# Antibody swaps against an Hsp20/alpha crystallin family protein

The target is an Hsp20/alpha crystallin family protein from Chloroflexota.

Target sequence: MIRSTRTHRPPTDVIELADKILVLVEIAGMQTEDLNISLHEKRLTISGRRKKPEHHQAAYHQLEIGFGDFKVELDLPWTIEKDDVTATYEAGLLAVELPRKTSRTIPIVDVSGDA

Starting antibody Fv, numbered sequentially along each chain: VH: EVQLVESGGGLVQPGGSLRLSCAASGFTISSNPIHWVRQAPGKGLEWVAAINVKGGNTYYADSVKGRFTISADTSKNTAYLQMNSLRAEDTAVYYCSRQKNPFTIDVWGQGTLVTVSS VL: DIQMTQSPSSLSASVGDRVTITCRASQDIYIFLAWYQQKPGKAPKLLIYSASSLESGVPSRFSGSRSGTDFTLTISSLQPEDFATYYCQQLLIEPHTFGQGTKVEIK

Folding the sequences together gives this model.
């Protein structure tokens, strides 16, 4: 029995920018609903399943594309709020944005009242 | 329909100040980053600043850092660009634009002209 | 900062010609590249996002492609309404720099 890849890790780049982390996952042939992103404390998990096409009358000469379950797990350098995480999938690239809040919205304050 | 309308441009002396407004409709500015991009007469596009209201983050080009401040008032669904210590090279049409996602800036206003001249 | 080197700076072509405009990034920007069209006195209009994806409502004669850090906008059959200046923009890292622009003139 040939064991197919049970869980594989697609090529993933992690870019730390000034006030966000950008996680880029190269995973072709997906729909957004096939992708799962979860965050627990500082552990980011990106997972999903890429279904292998069926070719009933084909002879395979080389099989290197990773189908089946995939997972990417990353430990983040700081805590990120789950609701602040966004993900976009375009042209085989999954982009996950993990912002670090560096400022707060400053409320409008009437300082003239001291006079 | 998603729209952006800039206002507040005009003629100002060097060293002066001006505040531009970017009024949004058809979406809330808390949902998408807003960018300011300028174009000097006869020149190309130059990215100036951006605000991500959701994360409370602001970003500036080096050419304007320390002089310009981007902000937002979510109750008015409006972004602002406060421009201080203006110089002749700040003369441009200023556009605001919406970032739909990390790959896409899809909506632009029609621009507002700022002229910095003696 | 990421430099976006766009060429040519201008070109003249006839209706029906195939037009190619290139943009090179100074470092890898993956697919974080957009193409815009700007007509005189108007705001820029998005044509292509994610390097190769056609924005809704944009004619299919426009296409984008990527090879490493080299990006190409192609107009397969130039029309009179395509007289404009075209810009690329990288969206990976702030500042989100633009190319210098390519003015397309219709003969």
């Amino acid at each position: 029995m040939i064991r197919s890849t049970r869980t594989h890790r697609p090529p993933t780049d992690v870019i730390e920018l000034a006030d966000k982390i950008l996680v880029l996952v190269e995973i072709a042939g997906m729909q957004t609903e096939d992708l799962n992103i979860s965050l627990h404390e500082k552990r980011l998990t990106i997972s999903g399943r890429r279904k292998k096409p069926e070719h009933h009358q084909a002879a395979y000469h080389q099989l290197e594309i990773g189908f089946g379950d995939f997972k990417v797990e990353l430990d983040l350098p700081w805590t990120i709020e789950k609701d602040d995480v966004t993900a976009t999938y375009e042209a085989g690239l999954l982009a996950v944005e993990l912002p670090r809040k560096t400022s707060r919205t400053i409320p409008i304050v009437d300082v003239s009242g001291d006079a | 329909e998603v729209q952006l309308v800039e206002s507040g441009g005009g003629l100002v002396q060097p060293g002066g100040s001006l505040r531009l407004s970017c009024a949004a409709s058809g979406f809330t500015i808390s949902s998408n980053p807003i960018h300011w991009v300028r174009q000097a007469p006869g020149k190309g596009l130059e990215w100036v600043a951006a605000i991500n209201v959701k994360g409370g983050n602001t970003y500036y080009a080096d050419s304007v850092k320390g002089r310009f401040t981007i902000s937002a008032d979510t109750s008015k669904n409006t972004a602002y660009l406060q421009m201080n210590s203006l110089r002749a090279e700040d003369t441009a049409v200023y556009y605001c634009s919406r970032q739909k996602n990390p790959f896409t800036i899809d909506v632009w206003g029609q621009g507002t002209l700022v002229t910095v001249s003696s | 900062d990421i430099q976006m080197t766009q060429s040519p700076s201008s070109l003249s072509a006839s209706v029906g010609d195939r037009v190619t405009i290139t943009c090179r990034a100074s470092q890898d920007i993956y697919i974080f590249l957009a193409w815009y069209q700007q007509k005189p006195g108007k705001a820029p209009k998005l044509l292509i996002y994610s390097a190769s994806s056609l924005e809704s409502g944009v004619p299919s004669r426009f296409s984008g492609s990527r090879s490493g850090t080299d990006f190409t906008l192609t107009i397969s059959s130039l029309q009179p309404e395509d007289f404009a200046t075209y810009y690329c923009q990288q969206l990976l890292i702030e500042p989100h720099t633009f190319g210098q622009g390519t003015k397309v003139e219709i003969k």

All structures and binding outcomes here are computational predictions, and none has been measured.

## Heavy G55M + light L92P

For this mutant, binding probably deteriorates sharply. In the parent, here the starting design, heavy G55 in CDR-H2 makes no lasting contact, and light L92 in CDR-L3 grazes target I15, L17 and L22. The mutant has no reliable docking geometry, so its contacts cannot be read. Proline may distort the light loop, but either swap could be responsible.

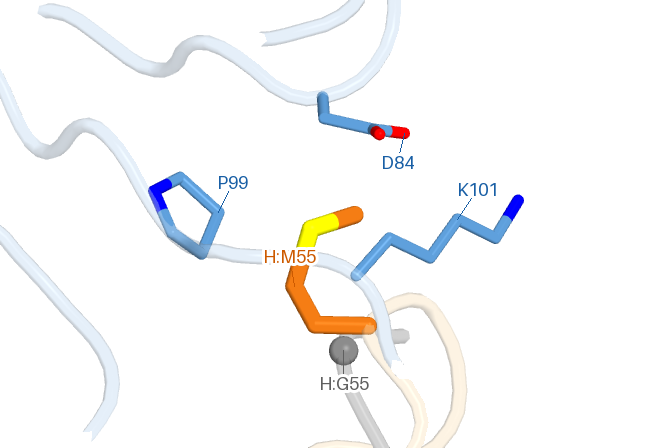
Heavy G55M near target D84, P99 and K101, with the old side chain gray, the new one orange and target residues blue. Throughout, dashed lines are the polar contacts of just the one model drawn; the text goes by what most predictions agree on, which may be fewer bonds.

## Heavy P102D + light L92Y

The model suggests that this pair greatly loosens binding. Heavy P102 in CDR-H3 rests against target T88 and E97 in the parent, while light L92 sits at the edge of a hydrophobic patch. The mutant cannot be placed with confidence. Aspartate could be repelled by target E97, and tyrosine may be too bulky for the light loop.

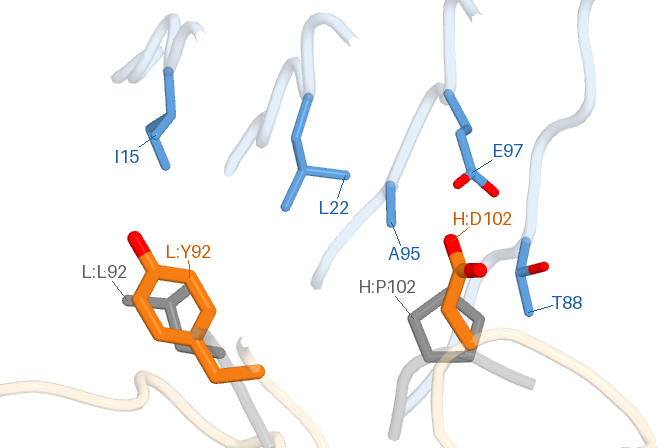
Heavy P102D and light L92Y with target I15, L22, T88, A95 and E97.

## Heavy N57R + light F32I + light S53D

Under these swaps, predicted affinity moves steeply downward. In the parent, heavy N57 hydrogen-bonds to target D19, light F32 in CDR-L1 covers target L22 and L24, and light S53 in CDR-L2 brushes target E90. No dependable complex emerges. Arginine might seem a natural partner for D19, but any benefit is hidden in a mutant that also removes a ring and puts an acid near E90.

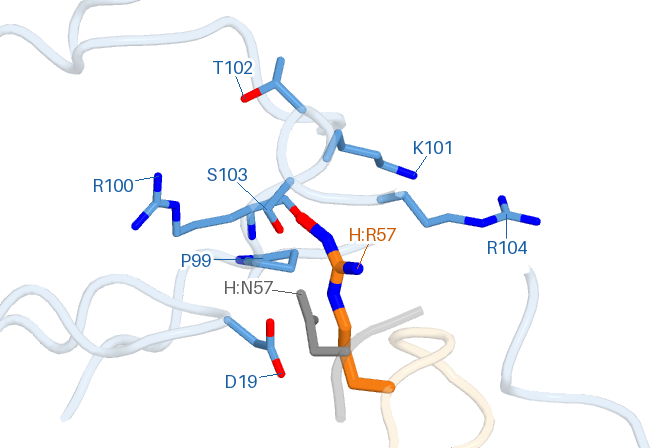
Heavy N57R beside target D19 and the stretch from P99 to R104.

## Light Y30R + light F32L

What this pair produces is much weaker predicted binding. Light Y30 hydrogen-bonds to target D13 and lies against I15 and L24, next to the patch under light F32. With both rings gone, the docking is uncertain. Arginine could in principle pair with D13, but probably replaces tyrosine's flat, hydrophobic face poorly.

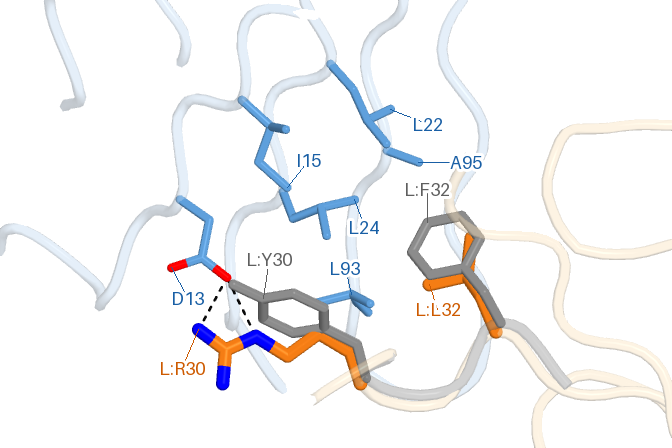
Light Y30R and F32L with target D13, I15, L22, L24, L93 and A95.

## Heavy Y59F + light S50Y + light L92M

Binding probably deteriorates badly for this mutant too. Heavy Y59F removes the hydroxyl that bonds to target D19, light S50Y adds bulk where serine just reaches target E90, and light L92M alters a marginal hydrophobic contact. There is no trustworthy pose to tell these effects apart. Light L92 has now changed in three poor mutants, though never alone.

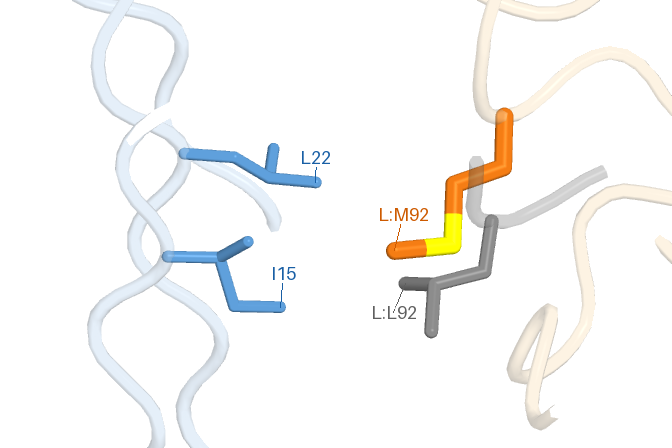
Light L92M near target I15 and L22.

## Heavy G55V + heavy P102Y

The modeled complex suggests that these swaps tighten binding. Where glycine made no lasting contact, heavy V55 leans on target D84 and P99 and gains a backbone hydrogen bond with K101. Heavy Y102 gives up proline's contact with target T88, keeps E97, reaches L22 and hydrogen-bonds to K20. Light F32 also picks up target L93 and A95.

Both new side chains plausibly fill unused space, and neither can take sole credit. This mutant becomes the parent.

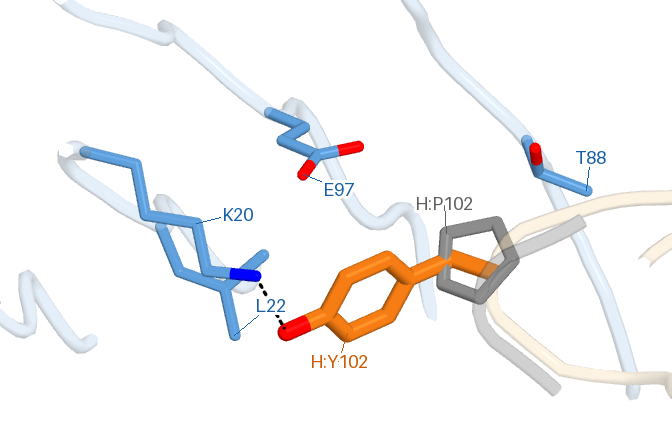
Heavy P102Y with target K20, L22, T88 and E97.

## Heavy V53A + heavy N57H

Under this pair, predicted affinity moves upward. Heavy 53 stays off the target as either valine or alanine. In the current parent, heavy N57 bonds to the backbone of target R100 and T102. Heavy H57 keeps the R100 bond, adds one to D19, and lies against D19, P99, R100 and T102.

A compact ring that both packs and hydrogen-bonds seems well suited here, although alanine may help indirectly by adjusting the loop. Both swaps are carried forward.

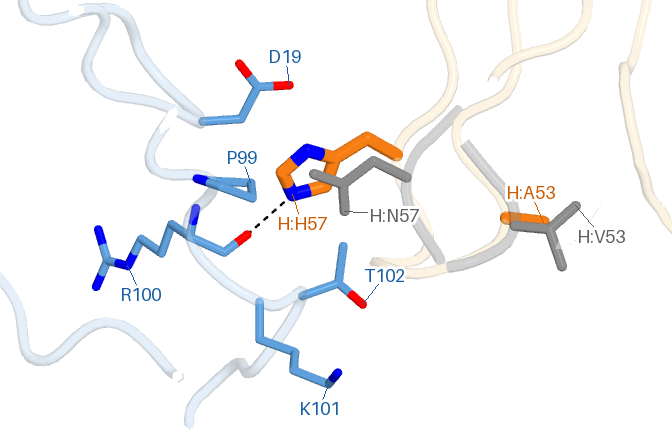
Heavy N57H and V53A with target D19, P99, R100, K101 and T102.

## Heavy I29V + heavy S30Y

What these swaps produce is essentially unaltered predicted binding. Neither CDR-H1 position holds a contact with the target, before or after. Elsewhere, heavy Y102 loses its hydrogen bond to target K20 at no evident cost, which hints that this bond contributes little. The parent stays.

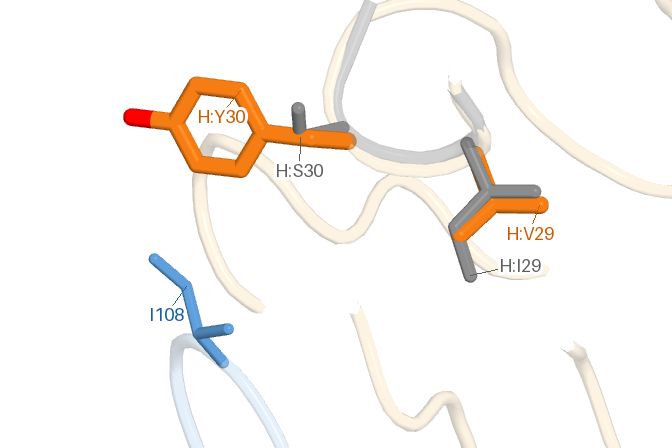
Heavy S30Y and I29V with target I108, the old binder laid onto the new pose.

## Light I31D + light F32G

For this mutant, binding probably deteriorates severely. In the parent, light I31 touches target L93, and light F32 covers L24, L93 and A95. The mutant finds no convincing position on the target. A charge beside leucine and the loss of a whole side chain likely leave this hydrophobic surface poorly covered.

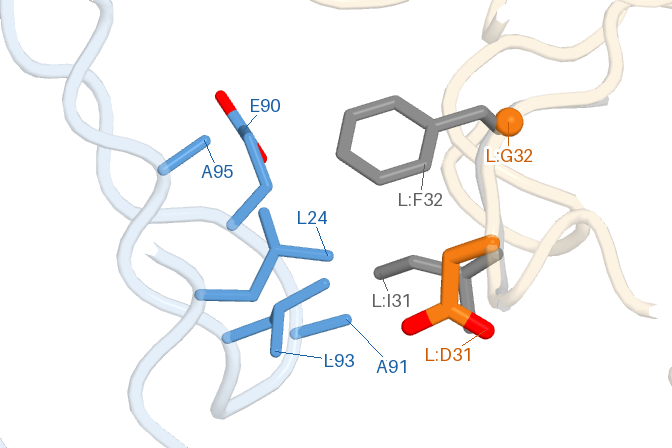
Light I31D and F32G laid onto the earlier design's pose, with target L24, E90, A91, L93 and A95.

## Heavy H57N + heavy Y102F + light S53T

The model suggests that this combination loosens binding. Back as asparagine, heavy 57 loses histidine's hydrogen bonds and only skims target D19 and P99. Heavy F102 cannot bond to target K20, but keeps L22 and E97 and adds A95 and V96. Light 53 remains marginal at target E90.

Since phenylalanine still packs well, losing histidine is the likeliest cause, though it is not isolated.

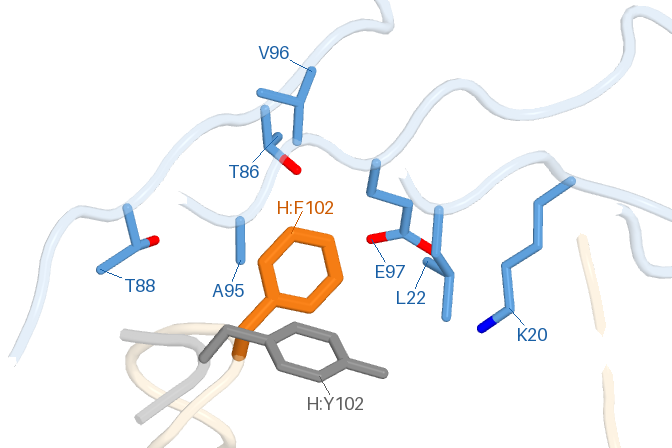
Heavy Y102F with target K20, L22, T86, T88, A95, V96 and E97.

## Heavy N101A + heavy F103Q + light Y30I

Under these swaps, predicted affinity falls a long way. In the parent's CDR-H3, heavy N101 rests on target T88, and heavy F103 spans T88, E90, L93 and A95. Light Y30 holds target D13, I15 and L24. The mutant's placement is unresolved. It plausibly loses two anchors at once, since glutamine is a polar stand-in for a phenyl ring and isoleucine cannot bond to D13.

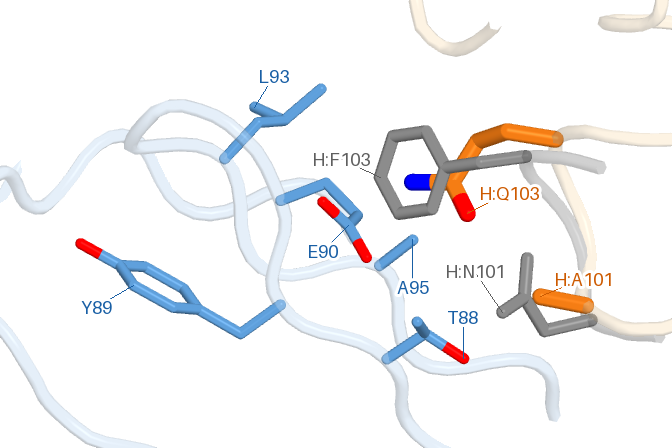
Heavy F103Q and N101A laid onto the earlier design's pose, with target T88, Y89, E90, L93 and A95.

## Heavy N101H + heavy Y102W + light I93W

What this trio produces is far weaker predicted binding, despite some new contacts. Heavy W102 keeps target L22 and E97 and adds A95, but drops the K20 bond. Light W93 extends from target L17 to I15, and heavy V55 and G56 gain backbone bonds with target T102.

However, heavy H101 has only slight contact with target T88, heavy F103 leaves L93 and A95, and light F32 also leaves A95. The larger rings seem to displace their neighbors from the hydrophobic patch.

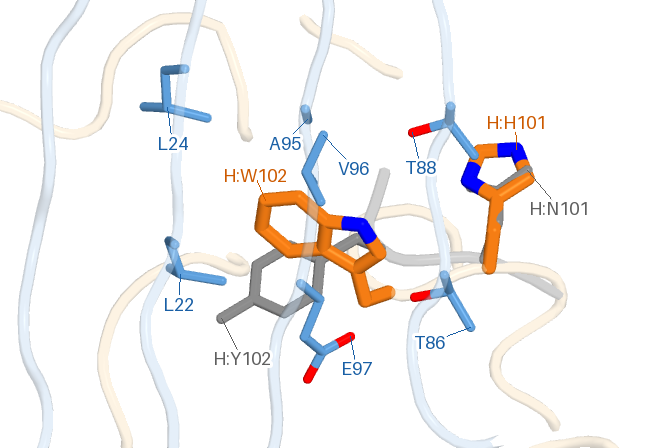
Heavy Y102W and N101H with target L22, L24, T86, T88 and A95 to E97, the old binder laid onto the new pose.

## Heavy G56P + light Y30I + light F32M

Binding probably deteriorates greatly for this mutant. Heavy P56 reaches target I106, where glycine had no stable contact, and heavy Y102 spreads onto target L24 and A95. But light I30 loses tyrosine's D13 bond and merely grazes target L24 and L93, while light M32 keeps none of phenylalanine's packing.

The bonds from heavy H57 to target D19 and heavy Y102 to target K20 also vanish, as does light I93's contact with target L17. Weakening CDR-L1 or stiffening CDR-H2 may unsettle the whole interface.

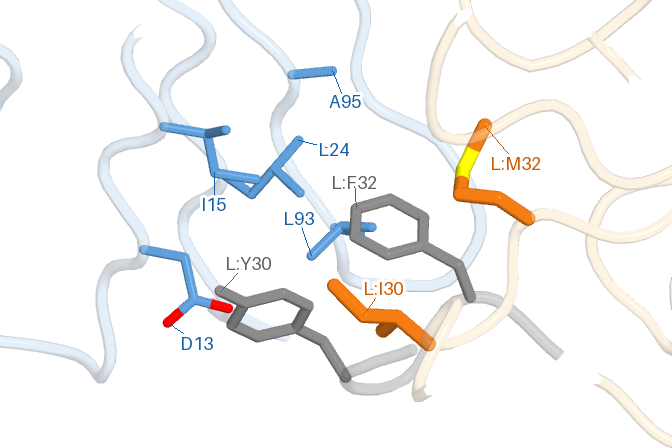
Light Y30I and F32M with target D13, I15, L24, L93 and A95.

## Heavy G56Q + heavy Y59H

The modeled complex suggests that this pair does not appreciably change binding. Heavy Q56 makes only glancing contact with target T102 and R104, little more than glycine offered. Heavy H59 preserves tyrosine's hydrogen bond to target D19 but not its packing. Both positions appear to have some latitude, and the parent is retained.

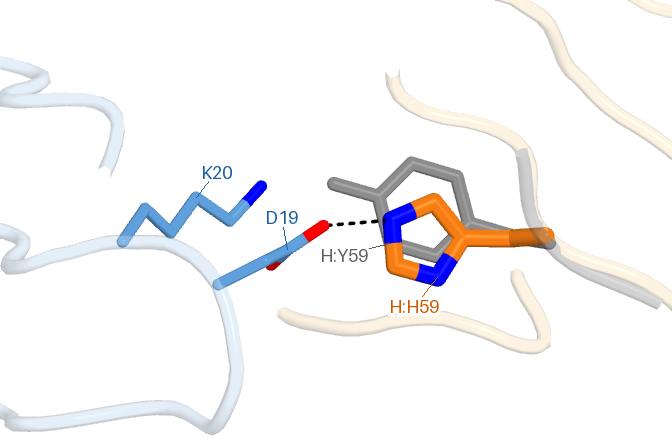
Heavy Y59H beside target D19 and K20.

## Heavy H57E + heavy F103K

Under these swaps, predicted affinity drops steeply, and no credible complex forms. Glutamate replaces the histidine bonded to target D19 and the R100 backbone, presumably setting acid against acid. Lysine might pair with target E90, but would bring charge to the L93 and A95 surface that phenylalanine covers. Either mismatch could be enough.

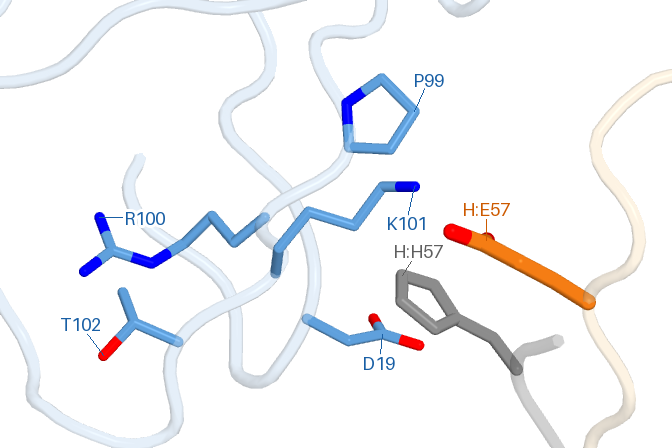
Heavy H57E with target D19, P99, R100, K101 and T102.

## Heavy S30Y + heavy Y102F + light F32V

What this combination produces is tighter predicted binding. Heavy 30 again makes no lasting contact. Heavy F102 gives up the bond to target K20 and packs across L22, L24, A95 and E97. Light V32 withdraws from target L24 and A95, retaining only a slight touch on L93.

This looks like a handover, with the smaller light residue making room for the heavy ring to cover the same patch. Earlier mutants that shrank light F32 lacked heavy F102 and carried other swaps, while the earlier Y102F came with the loss of heavy H57. The coupling remains an inference, and all three swaps pass into the new parent.

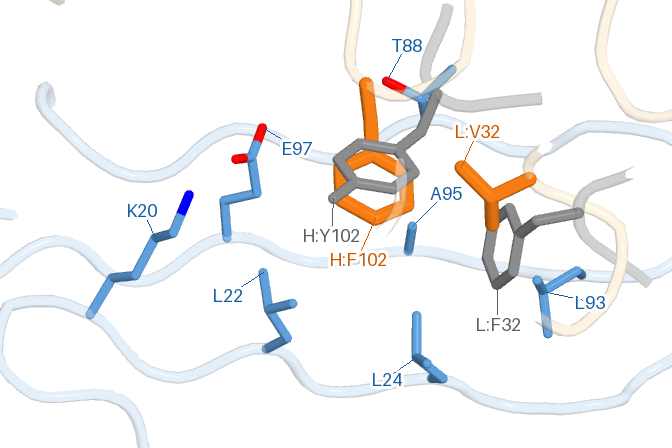
Heavy Y102F and light F32V with target K20, L22, L24, T88, L93, A95 and E97.

## Light S50K + light L92Y + light E94R

For this mutant, binding probably deteriorates sharply, and the docking becomes unreliable. In the parent, light E94 forms a salt bridge with target K20, so arginine would turn attraction into repulsion. Light L92 skims target L22 and L24, where tyrosine may crowd the interface. Light K50 replaces a serine at the fringe of target E90, but any favorable pairing fails to rescue the mutant.

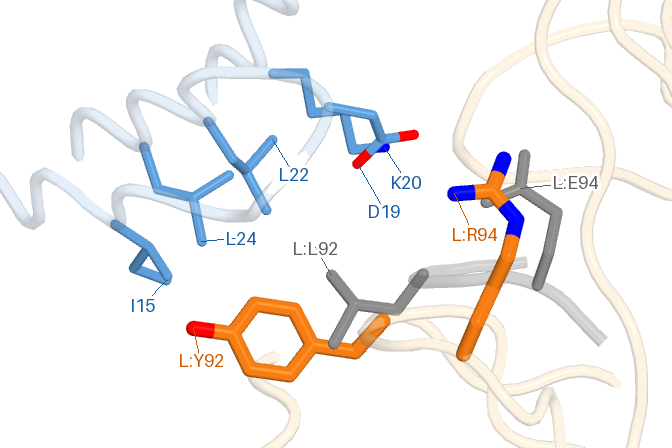
Light L92Y and E94R with target I15, D19, K20, L22 and L24.

## Heavy Y59F + light E94M

The model suggests that these swaps leave binding about the same. Heavy F59 still lies against target D19 without the hydrogen bond, and light M94 loses the salt bridge to target K20. Heavy H57 also loses its D19 bond and R100 packing, and heavy F102 slips off target L24.

The contacts do not explain why so many losses cost so little, but those polar links appear dispensable here. The parent stays.

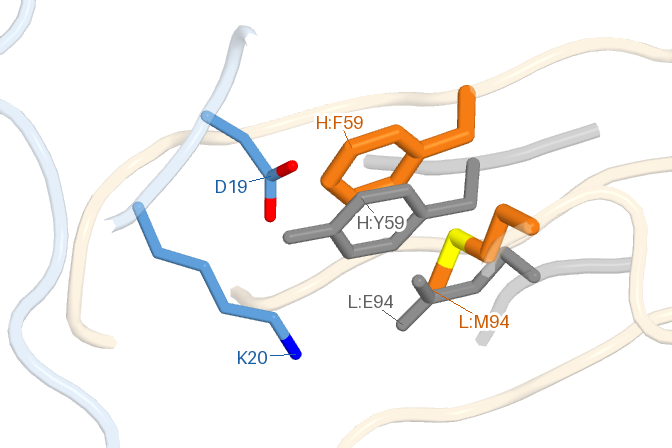
Heavy Y59F and light E94M with target D19 and K20.

## The final design

The best design carries heavy S30Y + V53A + G55V + N57H + P102F and light F32V. It is predicted to bind far better than the starting Fv, with a confidently modeled interface.

Final sequence: VH: EVQLVESGGGLVQPGGSLRLSCAASGFTIYSNPIHWVRQAPGKGLEWVAAINAKVGHTYYADSVKGRFTISADTSKNTAYLQMNSLRAEDTAVYYCSRQKNFFTIDVWGQGTLVTVSS VL: DIQMTQSPSSLSASVGDRVTITCRASQDIYIVLAWYQQKPGKAPKLLIYSASSLESGVPSRFSGSRSGTDFTLTISSLQPEDFATYYCQQLLIEPHTFGQGTKVEIK

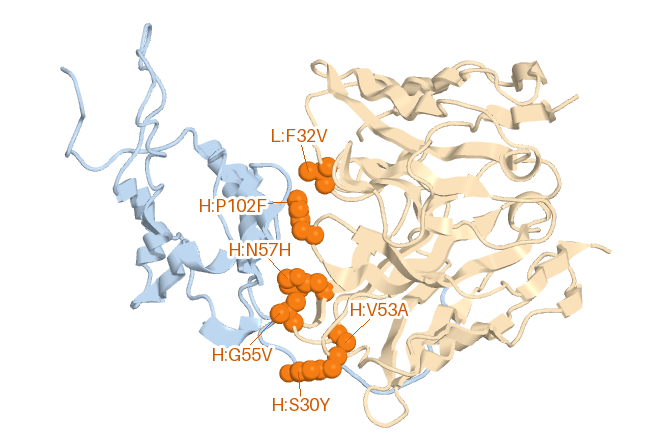
The whole final complex, with the target pale blue, the binder pale orange and side chains that differ from the start as orange spheres.

## What this target wants from a binder

The predictions favor hydrophobic cover over the target's strands. Phenylalanine at heavy 102 spans target L22, L24, A95 and E97, with the small light V32 apparently leaving it room. Heavy F103 covers target T88, E90, L93 and A95, and light Y30 combines packing on target L24 with a bond to D13. Light I31 on target A91 and L93, light I93 on L17, light Y49 on E90 and heavy N101 on T88 complete this face.

In CDR-H2, the models favor a compact hydrophobe at heavy 55 against target D84 and P99, and histidine at heavy 57 between target D19 and the R100 backbone. Heavy K54 bonds to the backbone of target D83, and framework heavy Q82 touches target V111. Heavy 59 tolerates tyrosine, histidine or phenylalanine, and the salt bridge from light E94 to target K20 seems optional.

The predictions argue against charge at heavy 57, 102 or 103 and light 31, against reversing the charge at light 94, and against overfilling CDR-H3. Every mutant that replaces light Y30, light L92 or heavy F103 also fares much worse. Because the swaps always come in groups, these warnings apply most firmly to the combinations tried.